# Supplementary Note: Stepwise Edits to an Antibody Fv against FMN-Binding Protein

The target is FMN-binding protein; its sequence as modelled, which may be one domain of the whole, is: MGTLRWLPLALAAPALVQAAQFATLDEAAKRAFPEATAWRDQLVQATADDIKALAALGGATPRTSTWRALVALKGEQVLGVIVADAVVGKFELIDYAVAVGSDGHVRSIEVLNYRESHGYEIKLPAWRKQFVGKDARAPLRIGDDIANISGATLSCTHVTDGVRHIVALLERLHASGRL

The binder is an antibody Fv, with each chain numbered sequentially from its first residue; the starting sequence is: VH: QVQLVQSGAEVKKPGSSVKVSCKASGGSVSDYLISWVRQAPGQGLEWMGWIVPKYGLFNYAQKFQGRVIITADESSNTAYMELNSLKSEDTAVYYCAKGGDVDSEDFLLGYNPYFEIWGQGTMVTVSS VL: DIVLTQTPLSLPVSLGDQASISCRSSQSLLDSDGINLLHWYLQKPGQSPKLLIYKASNRASGVPDRFSGSGSGTDFTLKISRVEAEDLGVYFCSQSYKTVRITFGAGTKLELK

Predicted starting complex, target first:
Amino acid sequence: MGTLRWLPLALAAPALVQAAQFATLDEAAKRAFPEATAWRDQLVQATADDIKALAALGGATPRTSTWRALVALKGEQVLGVIVADAVVGKFELIDYAVAVGSDGHVRSIEVLNYRESHGYEIKLPAWRKQFVGKDARAPLRIGDDIANISGATLSCTHVTDGVRHIVALLERLHASGRL
Amino acid sequence: QVQLVQSGAEVKKPGSSVKVSCKASGGSVSDYLISWVRQAPGQGLEWMGWIVPKYGLFNYAQKFQGRVIITADESSNTAYMELNSLKSEDTAVYYCAKGGDVDSEDFLLGYNPYFEIWGQGTMVTVSS
Amino acid sequence: DIVLTQTPLSLPVSLGDQASISCRSSQSLLDSDGINLLHWYLQKPGQSPKLLIYKASNRASGVPDRFSGSGSGTDFTLKISRVEAEDLGVYFCSQSYKTVRITFGAGTKLELK
């Protein structure tokens, strides 16, 4: 009577919800500043007064006072900066980047990591292009100068608030000679 | 050739709601920016809001925030405008209008809500 | 919101006259690519509006060349070189500048004297 070998039955594991990485900061930087020949790592730092000023613009108070950034260079010319940031969507962090030219205008935004099953439509080029050309004087508000996405209101709102804060911070730093 | 055909005239009491339909033919409603514009008797044009069904994008005029809902149904190729809590001053002709294709170069560059094609209009009368 | 002011509000004409309608914006409608985001519509009596001119100066398909648009920034003009009976109605300017909220001028009624 031969011994039957049991072949392990591969149980179907439940699909893990994992972060979708749409881009790295480096990839987003190269797309935002294709003319750049060099890059410089920089920390963008806010004082307590800066954070208070950003909070007064509405939305959640920034989660940090320090942001990683890459400065885009062409020879010795500064083209602009791309800043990595994170906001809470509905439940999880959304990592995104804001590229701002040396003229203070947004060149692009990009979603870097997204960790929820809903609201990822903010990665769509059609939604992201609305930020192009905005500056610190723009409202940068859902339902005003930035259109919403059905089923993605929280992600749209919180990323838009984050962009408003980053653009305002860069303007403050530039105006005070700290950038 | 794209055409927009709207639902028929309605008479409503104050406090009620109206939902006007706008059926596209000759193209897919999902490919367009669809806008709603109204005109009270003897008055000018008043923009209410728009939708881009393909991407779920929408925005409303501030005056109508909280009262207007603009939607689309791809399976019926129809856009809708619902206006709640009707008042007598909501008596108007309601138009749907089509912007350009949402994948066109103009739309991708952000130039897109000028209205190439208009529906025939729907009269909504709000009276007690 | 961007306010568009049209003048005149009523423009009585004789057939064959040249007509000129102004639209003034509360802020510049010229974008960074040099495009003016102002448009013109005609609404004939009992009809839906019809696009005449887009992006300040481009005639829509089927619009006769007696219609022309000009201007930049805050000041725009629609001209009709020789008014015909089919041109009577109300002319509206509209803006779609980088805001996602669209506005219209109050209208200019082109009517016979």

Every verdict on binding below comes from a computed prediction of the interface, and the structures are modelled too; nothing here is measured.

## 1. Heavy W50Y/F58K

Swapping in heavy W50Y/F58K is predicted to leave a much weaker binder of the target, so the template stays as it is. Both positions lie in CDR-H2. In the template, heavy Trp50 packs on the target's Ala147, while heavy Phe58 packs on Asn148, Ile149 and Ser150 and pairs backbone to backbone with Asn148. With both edits in place the model settles on no reliable placement, so the new contacts cannot be read. A plausible reason is that lysine gives up the aromatic surface that Phe58 lays against this stretch, though the two edits are not separated.

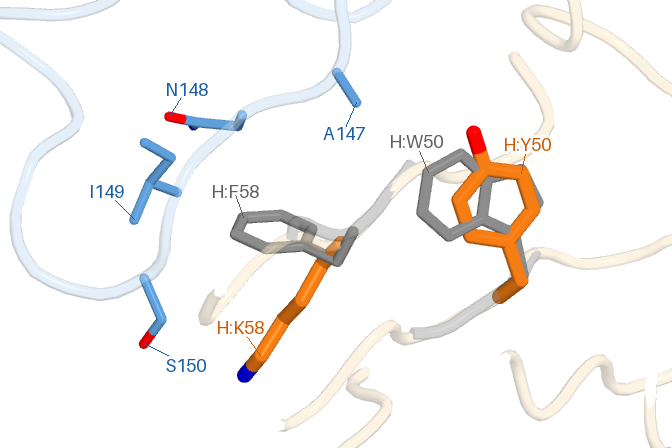
Heavy W50Y/F58K laid onto the earlier design's pose, near target residues Ala147, Asn148, Ile149 and Ser150, with old side chains gray, new ones orange and the target blue. Here and below, any dashes link polar atoms that lie close in one sampled model; the discussion ignores those that don't recur across predictions.

## 2. Light V100T

Judged against the template, light V100T is predicted to confer improved binding to the target, and it is carried forward. The residue sits in CDR-L3. Light Val100 packs on the target's Asp145, and light Thr100 packs on the same residue, so the listed contact does not change. What changes is the character of the side chain: threonine is close to valine in size but polar. That probably suits a charged neighbor such as Asp145 better than a purely greasy surface does.

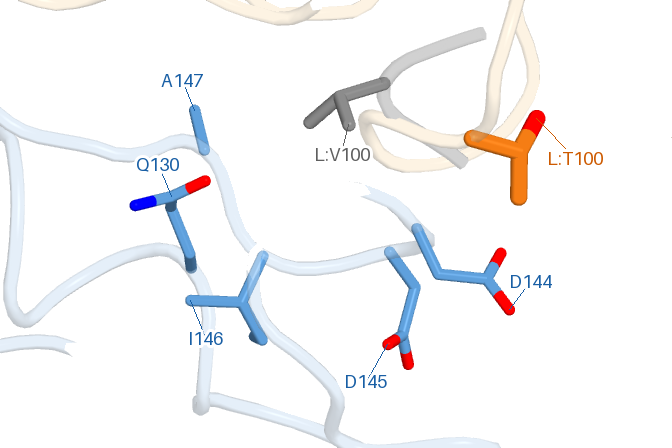
Light V100T beside target residues Gln130, Asp144, Asp145, Ile146 and Ala147.

## 3. Light K98G

If we introduce light K98G, what we should see, by prediction, is much looser binding; the template is kept. This position is also in CDR-L3. The backbone of light Lys98 hydrogen-bonds to the target's Lys134, and with glycine there the residue has no lasting contact with the target. Glycine still has a backbone, so the lost bond is not simply a missing side chain. More likely, removing so large a side chain lets this part of the loop rest differently.

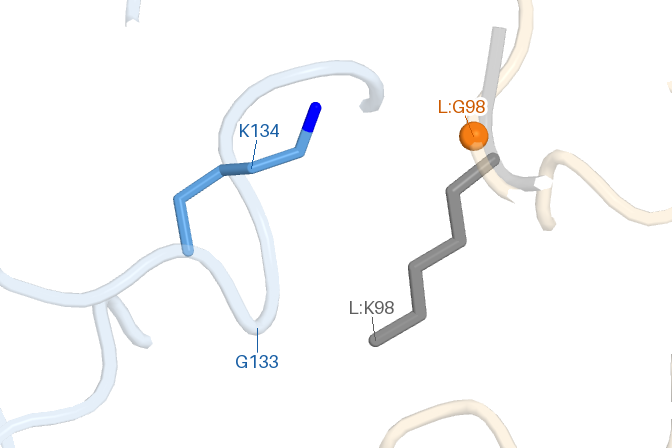
Light K98G beside target residues Gly133 and Lys134.

## 4. Heavy L108D

With heavy L108D, the predicted association of this binder with the target seems to improve, and the edit joins the template. The residue is in CDR-H3, near the target's Lys129. Heavy Leu108 only grazes that lysine, and heavy Asp108 does little more. The visible gain is next door, where the backbone of heavy Asp106 now hydrogen-bonds to Lys129. An acidic side chain is probably better company for a positively charged lysine than a greasy one, even without a firm contact of its own.

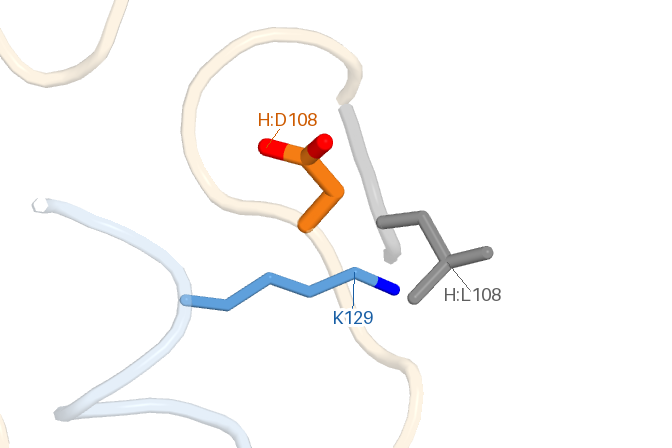
Heavy L108D beside target residue Lys129.

## 5. Heavy D106Y

Put simply, heavy D106Y is predicted to make this binder stick to the target less tightly, and the template is unchanged. Heavy Asp106 lies in CDR-H3, two residues before the Asp108 just adopted. Its backbone hydrogen-bonds to the target's Lys129; heavy Tyr106 keeps no stable contact with the target at all. The edit trades a small acidic side chain for a bulky aromatic one, which likely costs both a favorable charge near Lys129 and the loop's fit there.

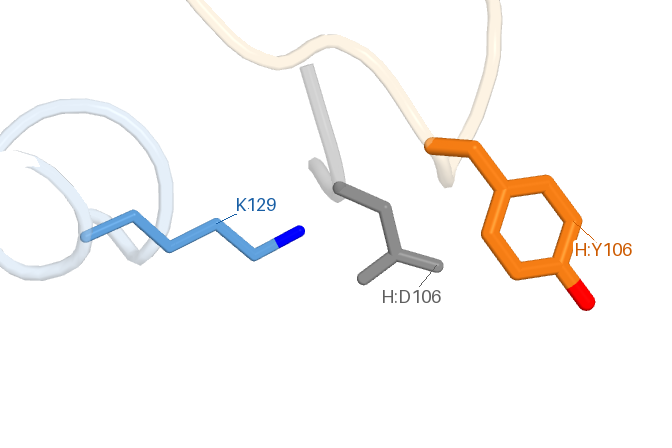
Heavy D106Y beside target residue Lys129.

## 6. Heavy D108W, light T100D

Swapping in heavy D108W and light T100D together is predicted to leave a far weaker binder of the target, so neither is kept. Heavy Asp108 of CDR-H3 lightly brushes the target's Lys129, and light Thr100 of CDR-L3 does the same with Asp144 and Asp145. The edited complex has no trustworthy modelled arrangement, so its contacts stay unknown. Charge offers a likely reason on both sides: tryptophan removes the acid near a lysine, and the new light-chain aspartate faces two acids. The pair does not show which matters more.

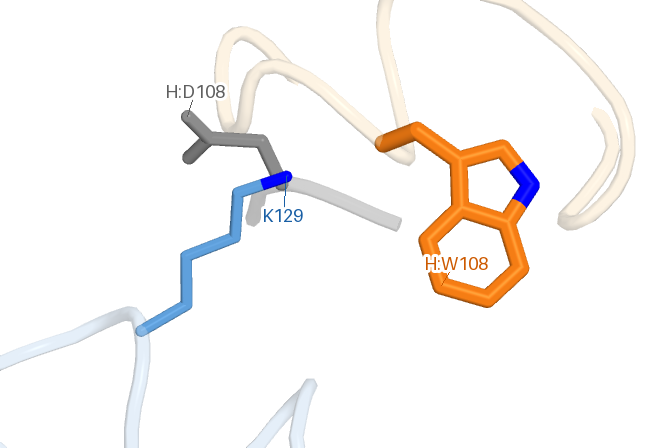
Heavy D108W laid onto the earlier design's pose, beside target residue Lys129.

## 7. Heavy D108L, light Y97F

Judged against the template, heavy D108L with light Y97F is predicted to confer strongly diminished binding to the target, and the template stands. The first edit returns heavy position 108 to its original leucine, again beside the target's Lys129. The second, in CDR-L3, removes the hydroxyl from a tyrosine that has no lasting contact with the target. No dependable placement emerges for the edited pair. Losing the acid near Lys129 may contribute, but the share owed to light Phe97 cannot be told.

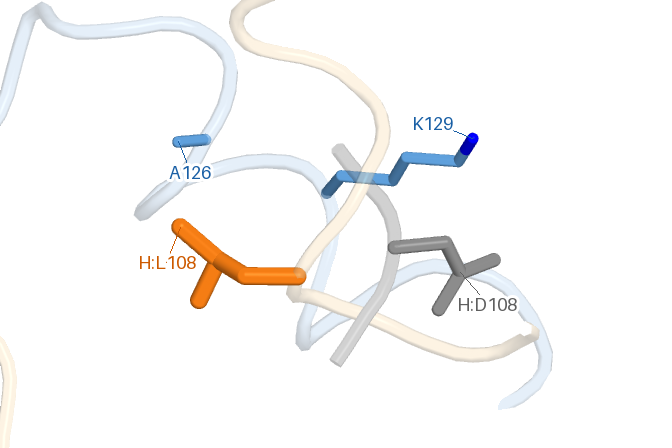
Heavy D108L beside target residues Ala126 and Lys129.

## 8. Heavy D101S/N112Y

If we introduce heavy D101S/N112Y, what we should see, by prediction, is tighter binding, and both edits enter the template. They sit toward the two ends of CDR-H3, and neither residue holds a steady contact with the target before or after. The changes appear elsewhere: heavy Leu57 and Glu105 now pack on the target's Leu124, and heavy Asp106 packs on Pro125 while giving up its backbone hydrogen bond to Lys129. The effect is therefore probably indirect, through how the loop is held, and the two edits cannot be credited separately.

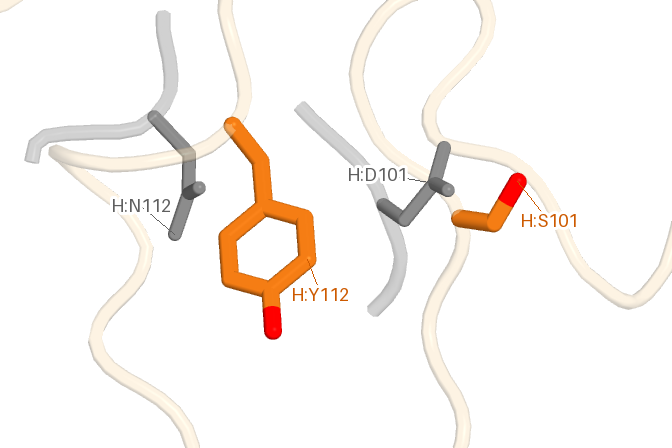
Heavy D101S/N112Y, with no target residue close enough to be drawn.

## 9. Heavy Y55D

With heavy Y55D, the predicted association of this binder with the target seems to deteriorate badly, and the template is retained. Heavy Tyr55, in CDR-H2, packs on the target's Leu124. Heavy Asp55 makes only glancing contact with Leu124, Ala126 and Ile149. The damage spreads: heavy Leu57 and Glu105 both lose their packing on Leu124, and Glu105 also leaves Pro125. A small charged side chain is likely a poor substitute for a broad aromatic one against such greasy residues.

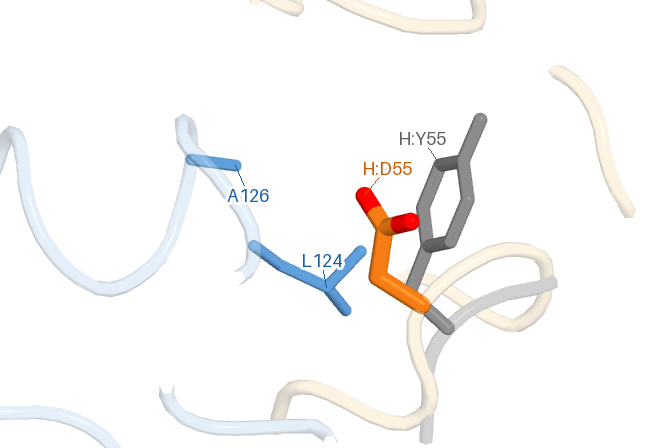
Heavy Y55D beside target residues Leu124 and Ala126.

## 10. Heavy L109A

Put simply, heavy L109A is predicted to make this binder stick to the target less tightly, so the template does not change. Heavy Leu109, in CDR-H3, packs on the target's Gln130, whereas heavy Ala109 merely skims Lys129. There are gains, with heavy Tyr55 packing on Ala126 and the backbone of heavy Asp108 hydrogen-bonding to Lys129. Against them, heavy Leu57 loses Leu124, and heavy Glu105 loses both Leu124 and Pro125. Alanine is probably too small to fill leucine's place.

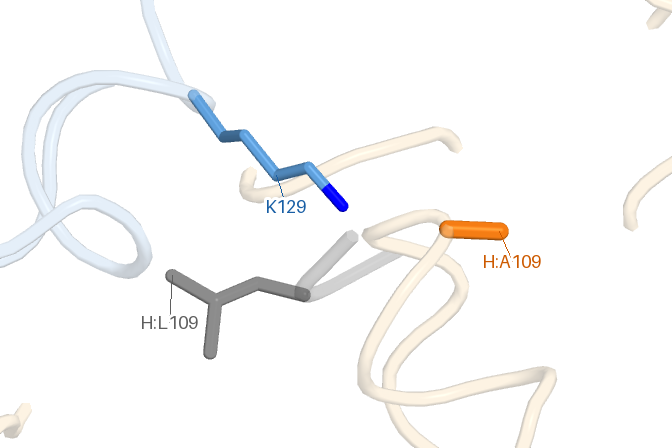
Heavy L109A beside target residue Lys129, with the old binder laid onto the new pose.

## 11. Heavy L109H, light R101M

Swapping in heavy L109H and light R101M is predicted to leave a much weaker binder of the target, and the template is kept. Heavy Leu109 packs on the target's Gln130. Light Arg101, in CDR-L3, uses its side chain to hydrogen-bond to the backbone of Gly143 and also packs on Asp144. The model is unsure how the edited binder sits, so no new contacts can be trusted. Methionine cannot offer arginine's positive charge beside the acidic Asp144, a likely part of the loss, though the histidine may share in it.

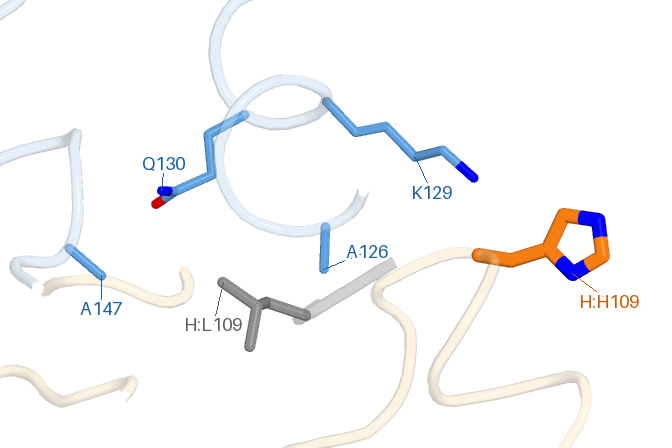
Heavy L109H laid onto the earlier design's pose, near target residues Ala126, Lys129, Gln130 and Ala147.

## 12. Heavy D108N

Judged against the template, heavy D108N is predicted to confer diminished binding to the target, and it is set aside. Neither heavy Asp108 nor heavy Asn108 holds a steady contact with the target. Around them, light Thr100 gains a side-chain hydrogen bond to the backbone of Asp144 and packing on Ala147, while heavy Glu105 leaves Leu124, heavy Asp106 leaves Pro125 and light Thr99 leaves Gln130. Asparagine matches aspartate in size but lacks its charge, so the negative charge near Lys129 is probably what counts.

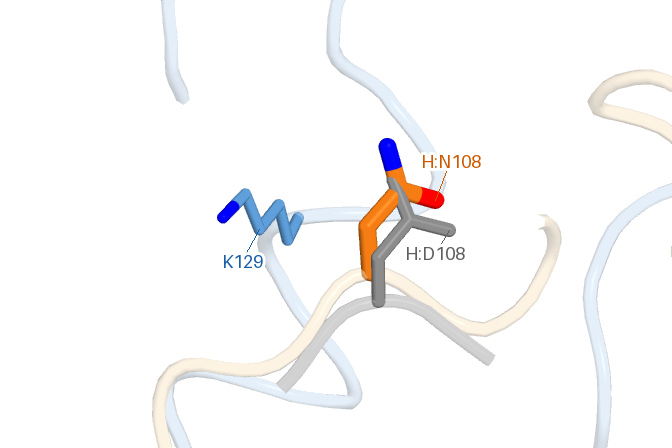
Heavy D108N beside target residue Lys129.

## 13. Heavy L57V/D108W

If we introduce heavy L57V/D108W, what we should see, by prediction, is much looser binding, and the template holds. Heavy Leu57, in CDR-H2, packs on the target's Leu124, Trp127 and Ile149; heavy Val57 makes only faint contact with Ala147, Asn148 and Ile149. Heavy Trp108 does gain packing on Gln130, but heavy Phe58 loses Ile149. The shorter valine probably reaches less of the greasy surface, although the loss of the acid at 108 is mixed into the same result.

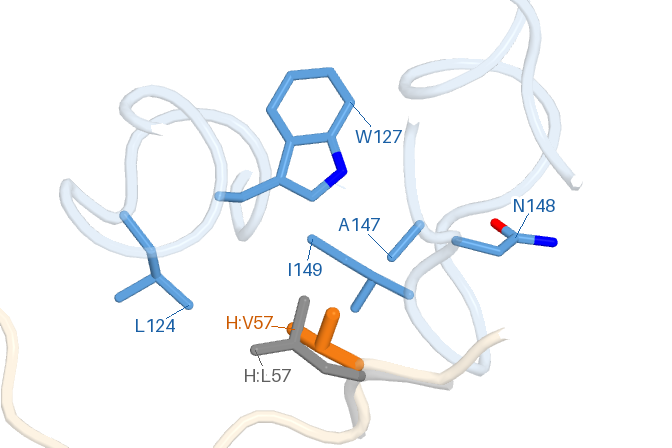
Heavy L57V beside target residues Leu124, Trp127, Ala147, Asn148 and Ile149.

## 14. Heavy G56K

With heavy G56K, the predicted association of this binder with the target seems to hold, about level with the template, which is left as it was. Heavy Gly56, in CDR-H2, pairs backbone to backbone with the target's Ser150. Heavy Lys56 keeps that pairing and adds some packing on the same serine. The key contact here belongs to the backbone, which likely explains why a long charged side chain is tolerated without bringing a clear benefit.

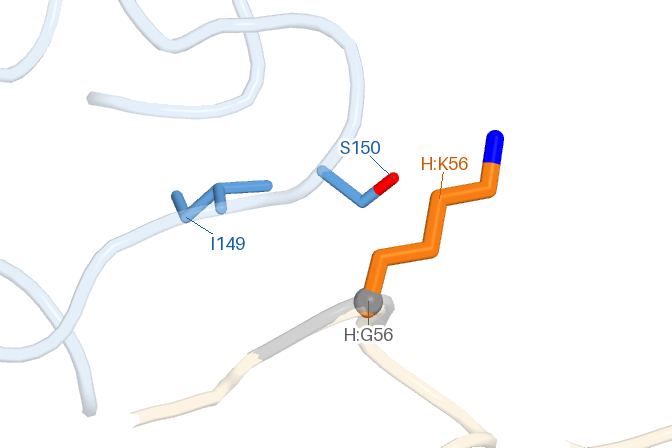
Heavy G56K beside target residues Ile149 and Ser150.

## 15. Light R101N

Put simply, light R101N is predicted to make this binder stick to the target far less tightly, and the template remains. Light Arg101 hydrogen-bonds through its side chain to the backbone of the target's Gly143 and packs on Asp144; light Asn101 has no lasting contact. Light Thr100 compensates in part, with a side-chain hydrogen bond to the backbone of Asp144 and packing on Asp145 and Ala147. Yet heavy Asn59 loses its own bond to that backbone, heavy Glu105 leaves Pro125 and light Thr99 leaves Gln130. Asparagine is shorter and uncharged, probably a poor match for arginine's role.

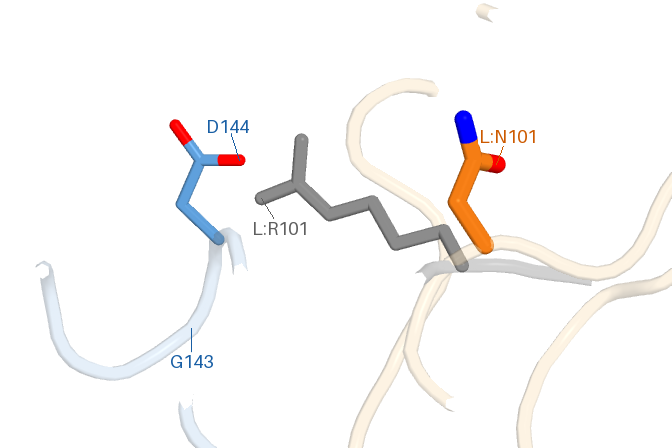
Light R101N beside target residues Gly143 and Asp144.

## 16. Light T99P

Swapping in light T99P is predicted to leave an about equally good binder of the target, so the template is not replaced. Light Thr99, in CDR-L3, packs on the target's Gln130 and hydrogen-bonds through its side chain to the backbone of Asp145. Light Pro99 keeps neither contact. In exchange, heavy Asp108 forms a salt bridge with Lys129, and light Thr100 bonds to the backbone of Asp144 and packs on Asp145. Heavy Asn59 loses its bond to Asp144 and heavy Glu105 its packing on Pro125. The gains and losses plausibly offset each other.

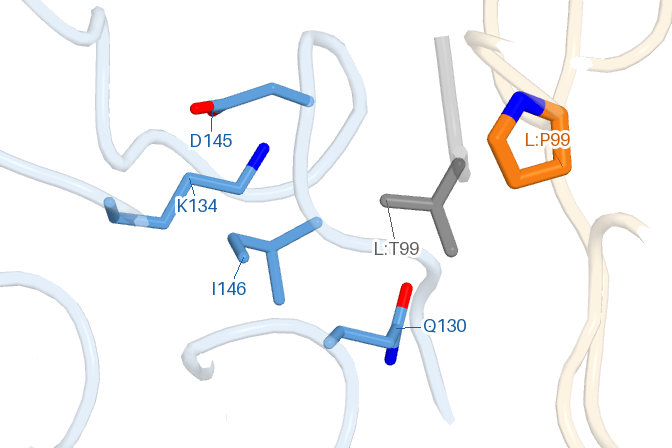
Light T99P beside target residues Gln130, Lys134, Asp145 and Ile146.

## The final design

The best design overall is the template as it stands after step 8, carrying light V100T and heavy L108D/D101S/N112Y. It is predicted to bind far better than the starting design, and its modelled interface is a confident one. Its sequence is: VH: QVQLVQSGAEVKKPGSSVKVSCKASGGSVSDYLISWVRQAPGQGLEWMGWIVPKYGLFNYAQKFQGRVIITADESSNTAYMELNSLKSEDTAVYYCAKGGSVDSEDFDLGYYPYFEIWGQGTMVTVSS VL: DIVLTQTPLSLPVSLGDQASISCRSSQSLLDSDGINLLHWYLQKPGQSPKLLIYKASNRASGVPDRFSGSGSGTDFTLKISRVEAEDLGVYFCSQSYKTTRITFGAGTKLELK

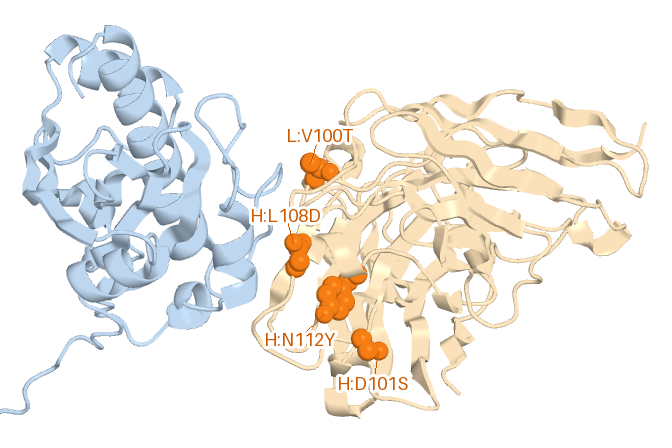
The whole final complex, with the target pale blue, the binder pale orange and the side chains that differ from the start shown as orange spheres.

## What this target wants from a binder

The predictions favor a greasy CDR-H2 laid against the target's Leu124, Trp127 and Ile149. Heavy Tyr55 should stay large and aromatic, and an acid there is costly. Heavy Leu57 seems to need its full size, and heavy Phe58 its aromatic ring, though both were tested only alongside other edits. Heavy Gly56 works through its backbone and tolerates lysine.

Near Lys129, CDR-H3 favors acids. At heavy 108, aspartate outranks leucine and asparagine in single edits, and aspartate at 106 outranks tyrosine. Heavy 109 favors leucine over the smaller alanine. Residues away from the target can matter too, as heavy D101S/N112Y suggests.

In CDR-L3, light Arg101 is the side chain to protect, beside Gly143 and the acidic Asp144. Light Lys98 is better kept than cut to glycine, light 100 favors a small polar threonine over valine, and light 99 accepts proline. Adding an acid opposite Asp144 and Asp145 looks unwise, though that rests on a paired edit.